# Minibinder design against a Malikia STAS/SEC14 domain-containing protein

Target sequence: MPCEIIWEHKGVLKRLSGHVSADEFVRSVEAIQADPRFDDIRYVINDFSHVSSHELDADLLQELAAIQYGAQASNPQVRAVYAGLKNDPELAQLLQSILIGSKRSVYRVALFDTLPQARDWLQGEMRSAWRSGLGTRASTG

Starting minibinder: MEEKFEKFMKELEKAIKELKKEGKEYEKEFNSPYRPRRFRRAFKWFLRLYGKRAFKKFKKEVEEEEK

The two are predicted to dock like this:
Amino acid sequence: MPCEIIWEHKGVLKRLSGHVSADEFVRSVEAIQADPRFDDIRYVINDFSHVSSHELDADLLQELAAIQYGAQASNPQVRAVYAGLKNDPELAQLLQSILIGSKRSVYRVALFDTLPQARDWLQGEMRSAWRSGLGTRASTG
Amino acid sequence: MEEKFEKFMKELEKAIKELKKEGKEYEKEFNSPYRPRRFRRAFKWFLRLYGKRAFKKFKKEVEEEEK
């Protein structure tokens, strides 16, 4: 299964493996965004650790930037995470230039060499949001 | 192509910010006493689709200019 979607308590793990086609990747993005659970998640992890080859090129990533910007505007809390990139520096550079660029604060996209690094970062992000809520909790519902 | 894409993304950002602002104003006037949850879901879905549709239009325009 090249794009396996695994729903977790606060997010989605997308386990990618083998050959990842452009169409399969976009369909996986659209399937996650079409699900009602997307309204409440805080992250989507794209894990490339087991990918042998892929069709993610500049044209596809430009399309994804537009799709993800619309999705993140509708759920500003969600973070798109790309992990497992240590063996594919070319893809990491494309992701950096196209998805992150000068608009990182709007898109909330992050890149990591490994899945454990991404997981550690997400835990820190969620703990910081929790402490901020406890210390300056808004009482309006 | 990169300059055209960056211009497109700036225009998309402006369009989505305006749509969010208008959607919030519409929600206050239309859904205040009734069913704001249905409107919020429909509007979120609209925003998710907007980026893809805008990009498809952008790509068509670029392809026509290259002919």

All structures and outcomes here were computed, and none was checked by experiment.

## 1. K44F

Lys44, in the binder's second helix, rested against target Ser74. Variant K44F was predicted to bind less well, so the starting sequence remained the working design.

Phe44 kept Ser74 and also reached target Gln33, Phe38 and Ala71. However, binder Arg48 lost Phe38 and its hydrogen bond to the Gln33 backbone, and binder Leu47 lost Ser74. The ring probably competed for space that Arg48 had used well.

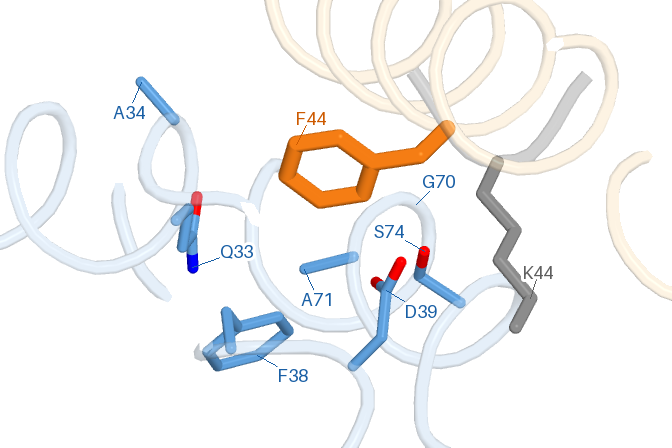
K44F near target Gln33, Phe38, Ala71 and Ser74, with the old side chain in gray, the new one in orange and target residues in blue. In every panel, a dashed line is a polar contact in that particular model; the text goes by what most predictions agree on, which may be fewer bonds.

## 2. K44H and K52V

Both mutations were in the binder's second helix, where Lys44 touched target Ser74 and Lys52 paired with target Glu30 while lying against Ile67. Together they sharply decreased predicted affinity and were discarded.

The variant could not be placed reliably on the target. Both new side chains were shorter and may have lacked reach, but their effects could not be separated.

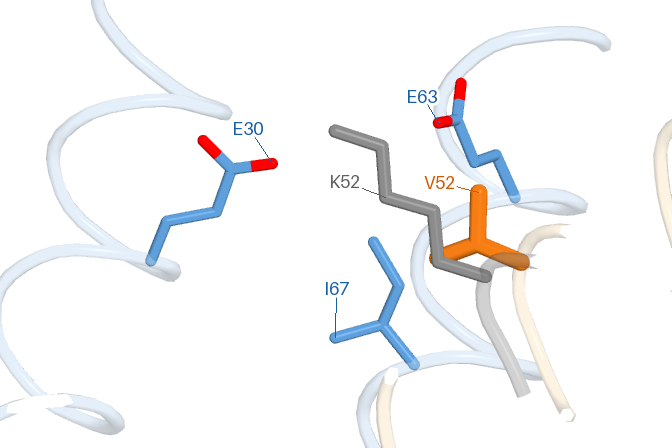
K52V with target Glu30, Glu63 and Ile67.

## 3. K44I and L47K

Binder Lys44 and Leu47, a helical turn apart, both contacted target Ser74. With K44I and L47K, the modelled interaction was severely undermined, and neither was kept.

No dependable binding mode emerged. The pair moved a positive charge into a previously hydrophobic position, which may have been costly beside the target's small Ala71 and Ala73.

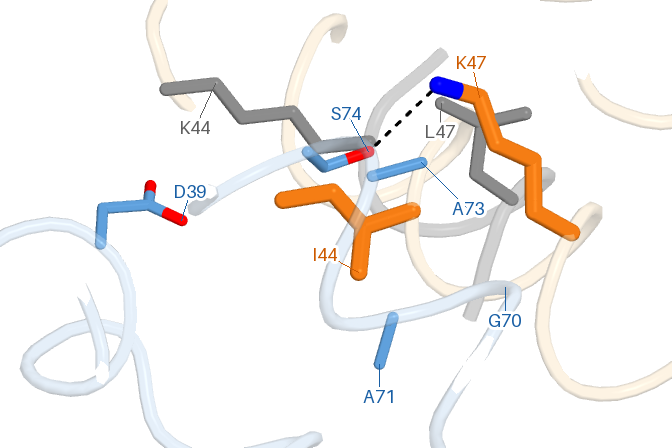
L47K and K44I with target Asp39, Ala71, Ala73 and Ser74.

## 4. F5I and L47I

Phe5, in the binder's first helix, lay against target Gln62 and Ile98, while binder Leu47 met target Ser74. Against the working design, these mutations were predicted to leave a much poorer binder, and they were dropped.

The variant's placement was uncertain. Both positions stayed hydrophobic, which suggests that shape mattered at one or both: isoleucine branches close to the backbone and lacks phenylalanine's flat surface.

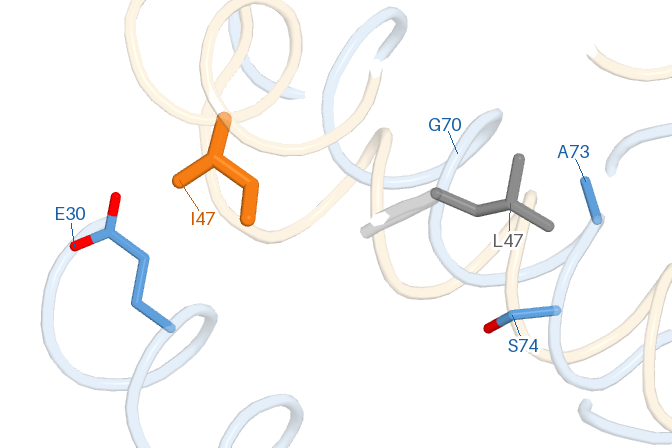
L47I laid onto the earlier design's pose, near target Gly70, Ala73 and Ser74.

## 5. I16F and K52I

Ile16, in the binder's first helix, touched target Tyr69. Binder Lys52 formed a salt bridge with target Glu30 and leaned on Ile67. For predicted binding, the pair was beneficial, and the variant became the working design.

Phe16 spread across target Tyr69, Gly70 and Ala73, where the small residues plausibly left room for a ring. Ile52 sat against Glu30 and Ile67, and binder Lys56 took over the Glu30 salt bridge. Binder Phe5 lost Ile98, and binder Lys20 lost its hydrogen bond to the Ala73 backbone. Better nonpolar coverage probably outweighed these losses, although neither mutation was tested alone.

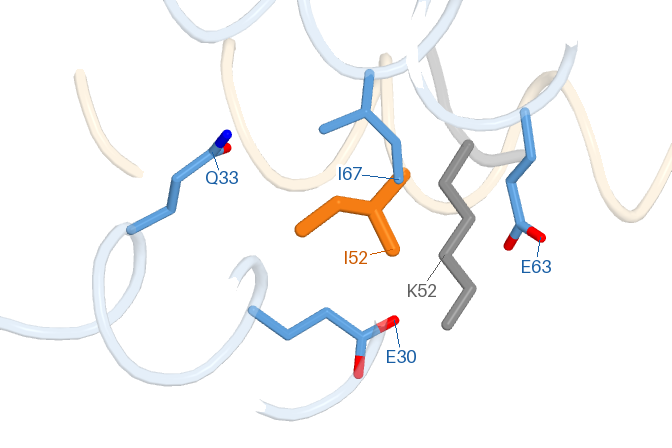
K52I with target Glu30, Glu63 and Ile67.

## 6. E13R, F16M, K20F and I52D

Along the binder's first helix, Glu13 touched target Tyr69, Phe16 covered Tyr69, Gly70 and Ala73, and Lys20 grazed Ala73. Binder Ile52 met target Glu30 and Ile67. The variant behaved as a badly compromised binder in the prediction and was set aside.

No credible complex was obtained. Asp52 would have put a negative charge near target Glu30, and Met16 gave up the ring, but any of the mutations could have contributed.

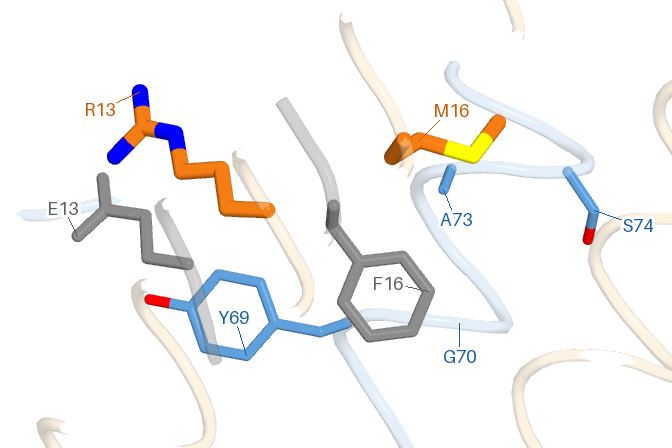
F16M and E13R laid onto the earlier design's pose, near target Tyr69, Gly70 and Ala73.

## 7. G51A

Gly51, in the binder's second helix, made only glancing contact with target Ala66 and Ile67. The G51A change decreased predicted affinity, and the working design kept glycine.

Ala51 brushed the same residues plus Gly70, while binder Met9 lost target Ala65 and binder Lys44 lost target Asp39. The added methyl may have nudged the binder in this sequence context, but the contacts gave no firm explanation.

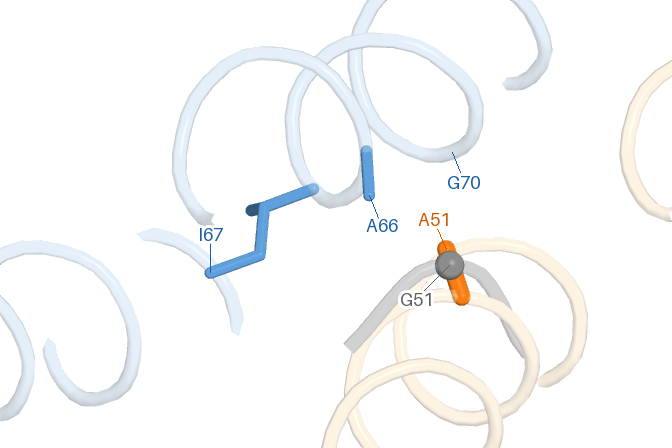
G51A with target Ala66, Ile67 and Gly70.

## 8. L12I, E13Q, F16K and R48N

Binder Leu12, Glu13 and Phe16 surrounded target Tyr69, with Leu12 also reaching Ala66 and Phe16 reaching Gly70 and Ala73. Binder Arg48 formed a salt bridge with target Asp39, hydrogen-bonded to Ser74 and the Gln33 backbone, and lay against Phe38 and Ala71. These mutations greatly undermined the predicted interaction and were not retained.

The binder found no trustworthy position. Asparagine has neither arginine's reach nor its charge, and Lys16 would have faced an uncharged patch, so both helices probably lost their grip.

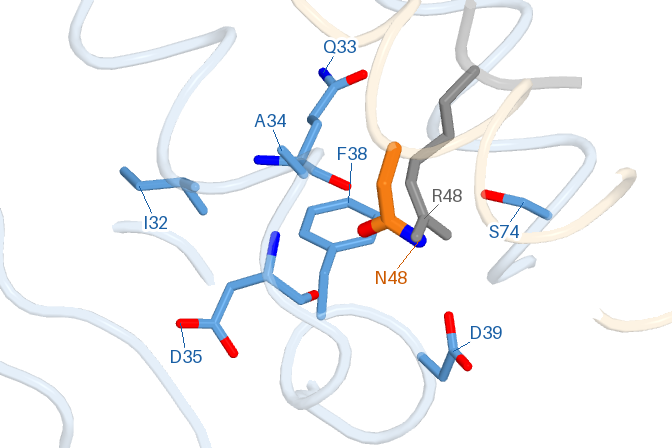
R48N laid onto the earlier design's pose, near target Gln33, Phe38, Asp39 and Ser74.

## 9. E2D, K10E, P33G and G51A

Binder Glu2 and Pro33, both in loops, and Lys10, in the first helix, had no lasting contact with the target. Binder Gly51 skimmed target Ala66 and Ile67. The combination was predicted to make a much better binder and became the working design.

Glu10 formed a salt bridge with target Lys103, and binder Glu13 gained one with target Arg104. Asp2 lightly touched target Gln62, Ala51 grazed Ala66 and Gly70, and Gly33 stayed off the interface. A few nonpolar contacts were lost, including that between binder Leu12 and target Ala66.

Charge matching with the target's basic loop was a plausible reason, though no mutation could be credited individually. G51A had been unfavorable alone, so it either depended on its partners or was carried by them.

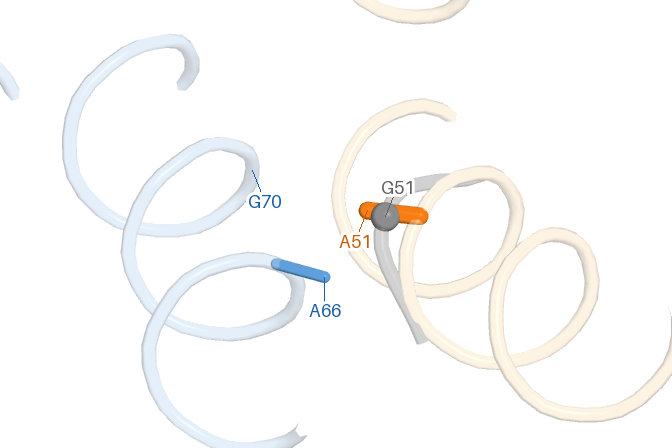
G51A with target Ala66 and Gly70.

## 10. E13Y, R41H, K44S and F55G

Binder Glu13 touched target Tyr69 and paired with Arg104. In the binder's second helix, Arg41 formed salt bridges with target Asp39 and Asp40 and a hydrogen bond to the Pro36 backbone, Lys44 met Asp39 and Ser74, and Phe55 covered Gln62, Glu63 and Ala66. For predicted binding, the set was highly detrimental, and the working design stood.

The modelled placement was unreliable. Losing complementary charges along with a large ring probably removed too much of the interface.

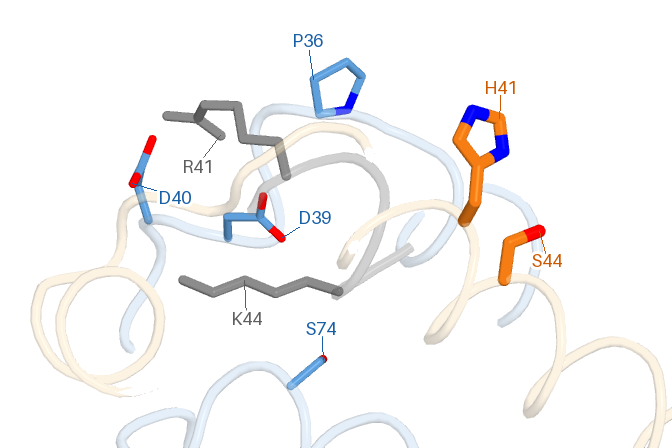
R41H and K44S laid onto the earlier design's pose, near target Pro36, Asp39, Asp40 and Ser74.

## 11. A54S and K57E

Ala54 and Lys57, in the binder's second helix, made no consistent target contact. The variant behaved as a weaker binder in the prediction and was not adopted.

The new residues also stayed clear of the target. Binder Leu12 regained Ala66, but binder Met9 and Glu13 lost close contact with target Arg104, and binder Arg41 lost its hydrogen bond to target Pro36. The effect was presumably indirect, perhaps because serine favors a helix less than alanine does.

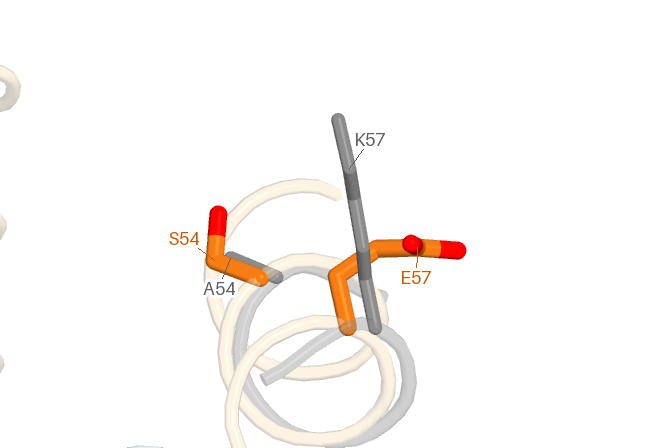
A54S and K57E, with no target residue close enough to be drawn.

## 12. F5H and W45L

Binder Phe5 lay against target Gln62, and Trp45, in the binder's second helix, against target Ala34. The changes steeply decreased predicted affinity and were left out.

No well-defined complex resulted. Histidine is more polar than phenylalanine and leucine much smaller than tryptophan, so either could have weakened the interface or the binder's own fold.

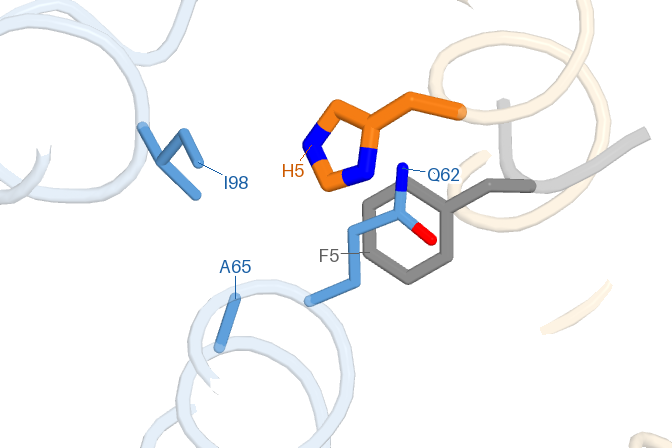
F5H laid onto the earlier design's pose, near target Gln62, Ala65 and Ile98.

## 13. P36L

Binder Pro36, early in the second helix, had no regular target contact. With P36L, the predicted interaction was reinforced, and this variant became the working design.

Leu36 did not engage the target either, so contacts did not explain the gain. Replacing a rigid proline may have let the helix settle more favorably.

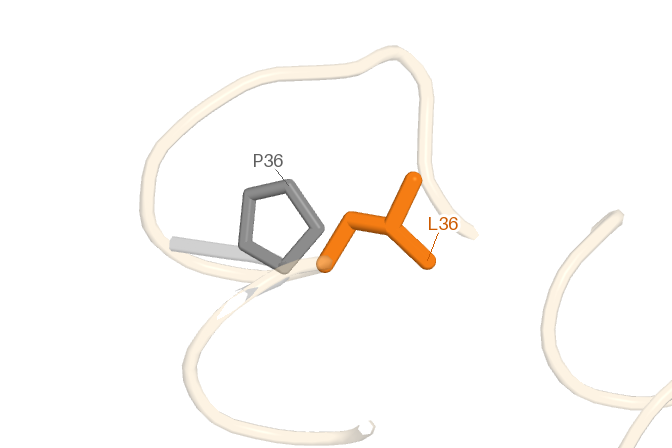
P36L, with no target residue near enough to be drawn.

## 14. F16N

Binder Phe16 covered target Tyr69, Gly70 and Ala73. Against the working design, F16N was predicted to leave a far poorer binder, and phenylalanine stayed.

This single mutation was enough to make the binder's placement uncertain. A small polar amide probably could not cover a patch that had accepted isoleucine and phenylalanine.

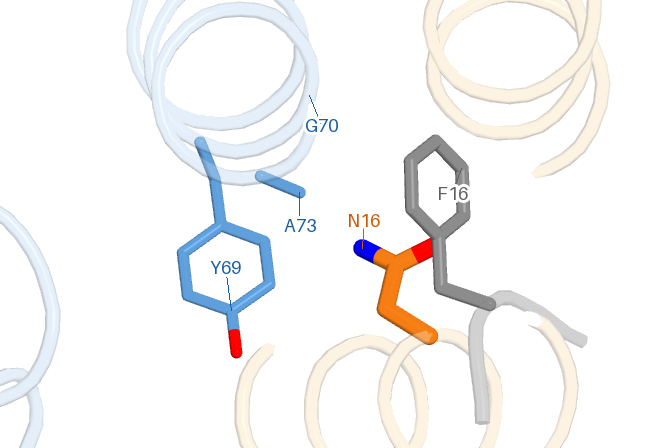
F16N with target Tyr69, Gly70 and Ala73.

## 15. M1G

Met1, at the binder's N-terminus, rested on target Ile98. For predicted binding, M1G was detrimental and was not kept.

Gly1 made no lasting contact, binder Met9 lost target Tyr69, and binder Glu13 sat less closely against target Arg104. Methionine had likely helped hold down this end of the first helix.

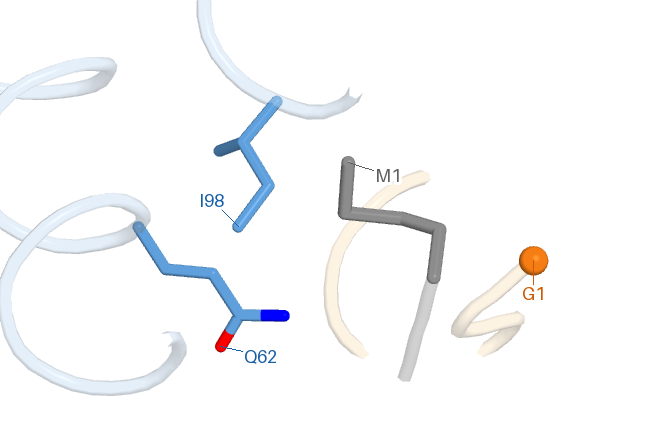
M1G with target Gln62 and Ile98.

## 16. R41E

In the current working design, binder Arg41 only brushed target Asp39. Variant R41E was predicted to be a severely compromised binder and was rejected.

Glu41 placed a negative charge close to Asp39. Binder Lys44 lost Asp39, and binder Met9 and Glu13 lost contacts with target Ala66 and Arg104, respectively. Binder Lys59 gained polar links to target Asp59 and Gln62, but repulsion at the acidic loop probably outweighed them.

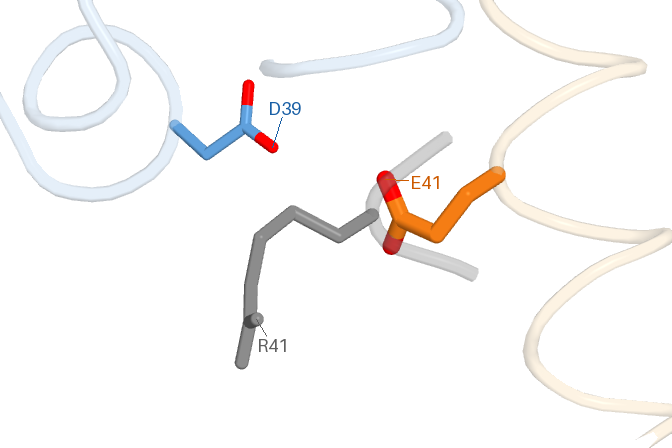
R41E with target Asp39.

## Final design

The best design came from step 13 and carried E2D, K10E, I16F, P33G, P36L, G51A and K52I. It had a confidently modelled interface and was predicted to bind far better than the start.

Final sequence: MDEKFEKFMEELEKAFKELKKEGKEYEKEFNSGYRLRRFRRAFKWFLRLYAIRAFKKFKKEVEEEEK

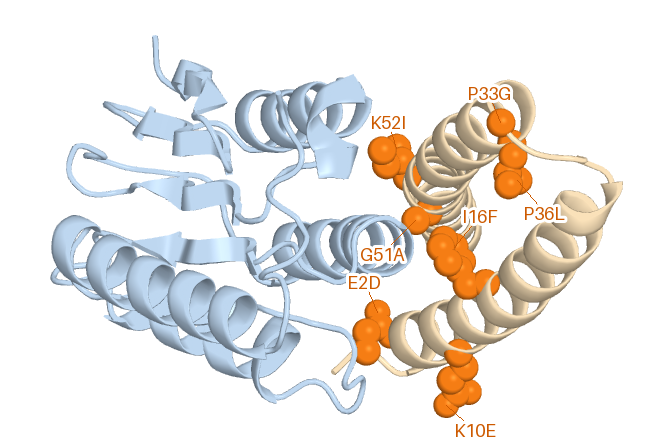
The whole final complex, with the target in pale blue, the binder in pale orange and side chains that differ from the start as orange spheres.

## What the predictions favor

The predictions favored nonpolar coverage of the target helix from Gln62 to Ser74. Binder Phe16 over Tyr69, Gly70 and Ala73 had the clearest support. Binder Phe5, Phe8, Met9, Leu12, Leu47, Ile52 and Phe55 completed that surface, although none was mutated alone, and Met1 usefully covered target Ile98.

Around it, they favored matching charges. Binder Arg48 reached target Asp39 and hydrogen-bonded to Gln33 and Ser74, with Arg41 and Lys44 nearby, while binder Lys56 paired with target Glu30. Acidic side chains suited the target's basic loop: binder Glu6 and Glu13 paired with Arg104 in the final model, although the Glu10 bridge to Lys103 was no longer seen.

The predictions argued against an acid at binder position 41, a small polar residue at 16, a bulky ring at 44 and glycine at 1. Positions away from the interface also mattered, with leucine favored over proline at binder position 36.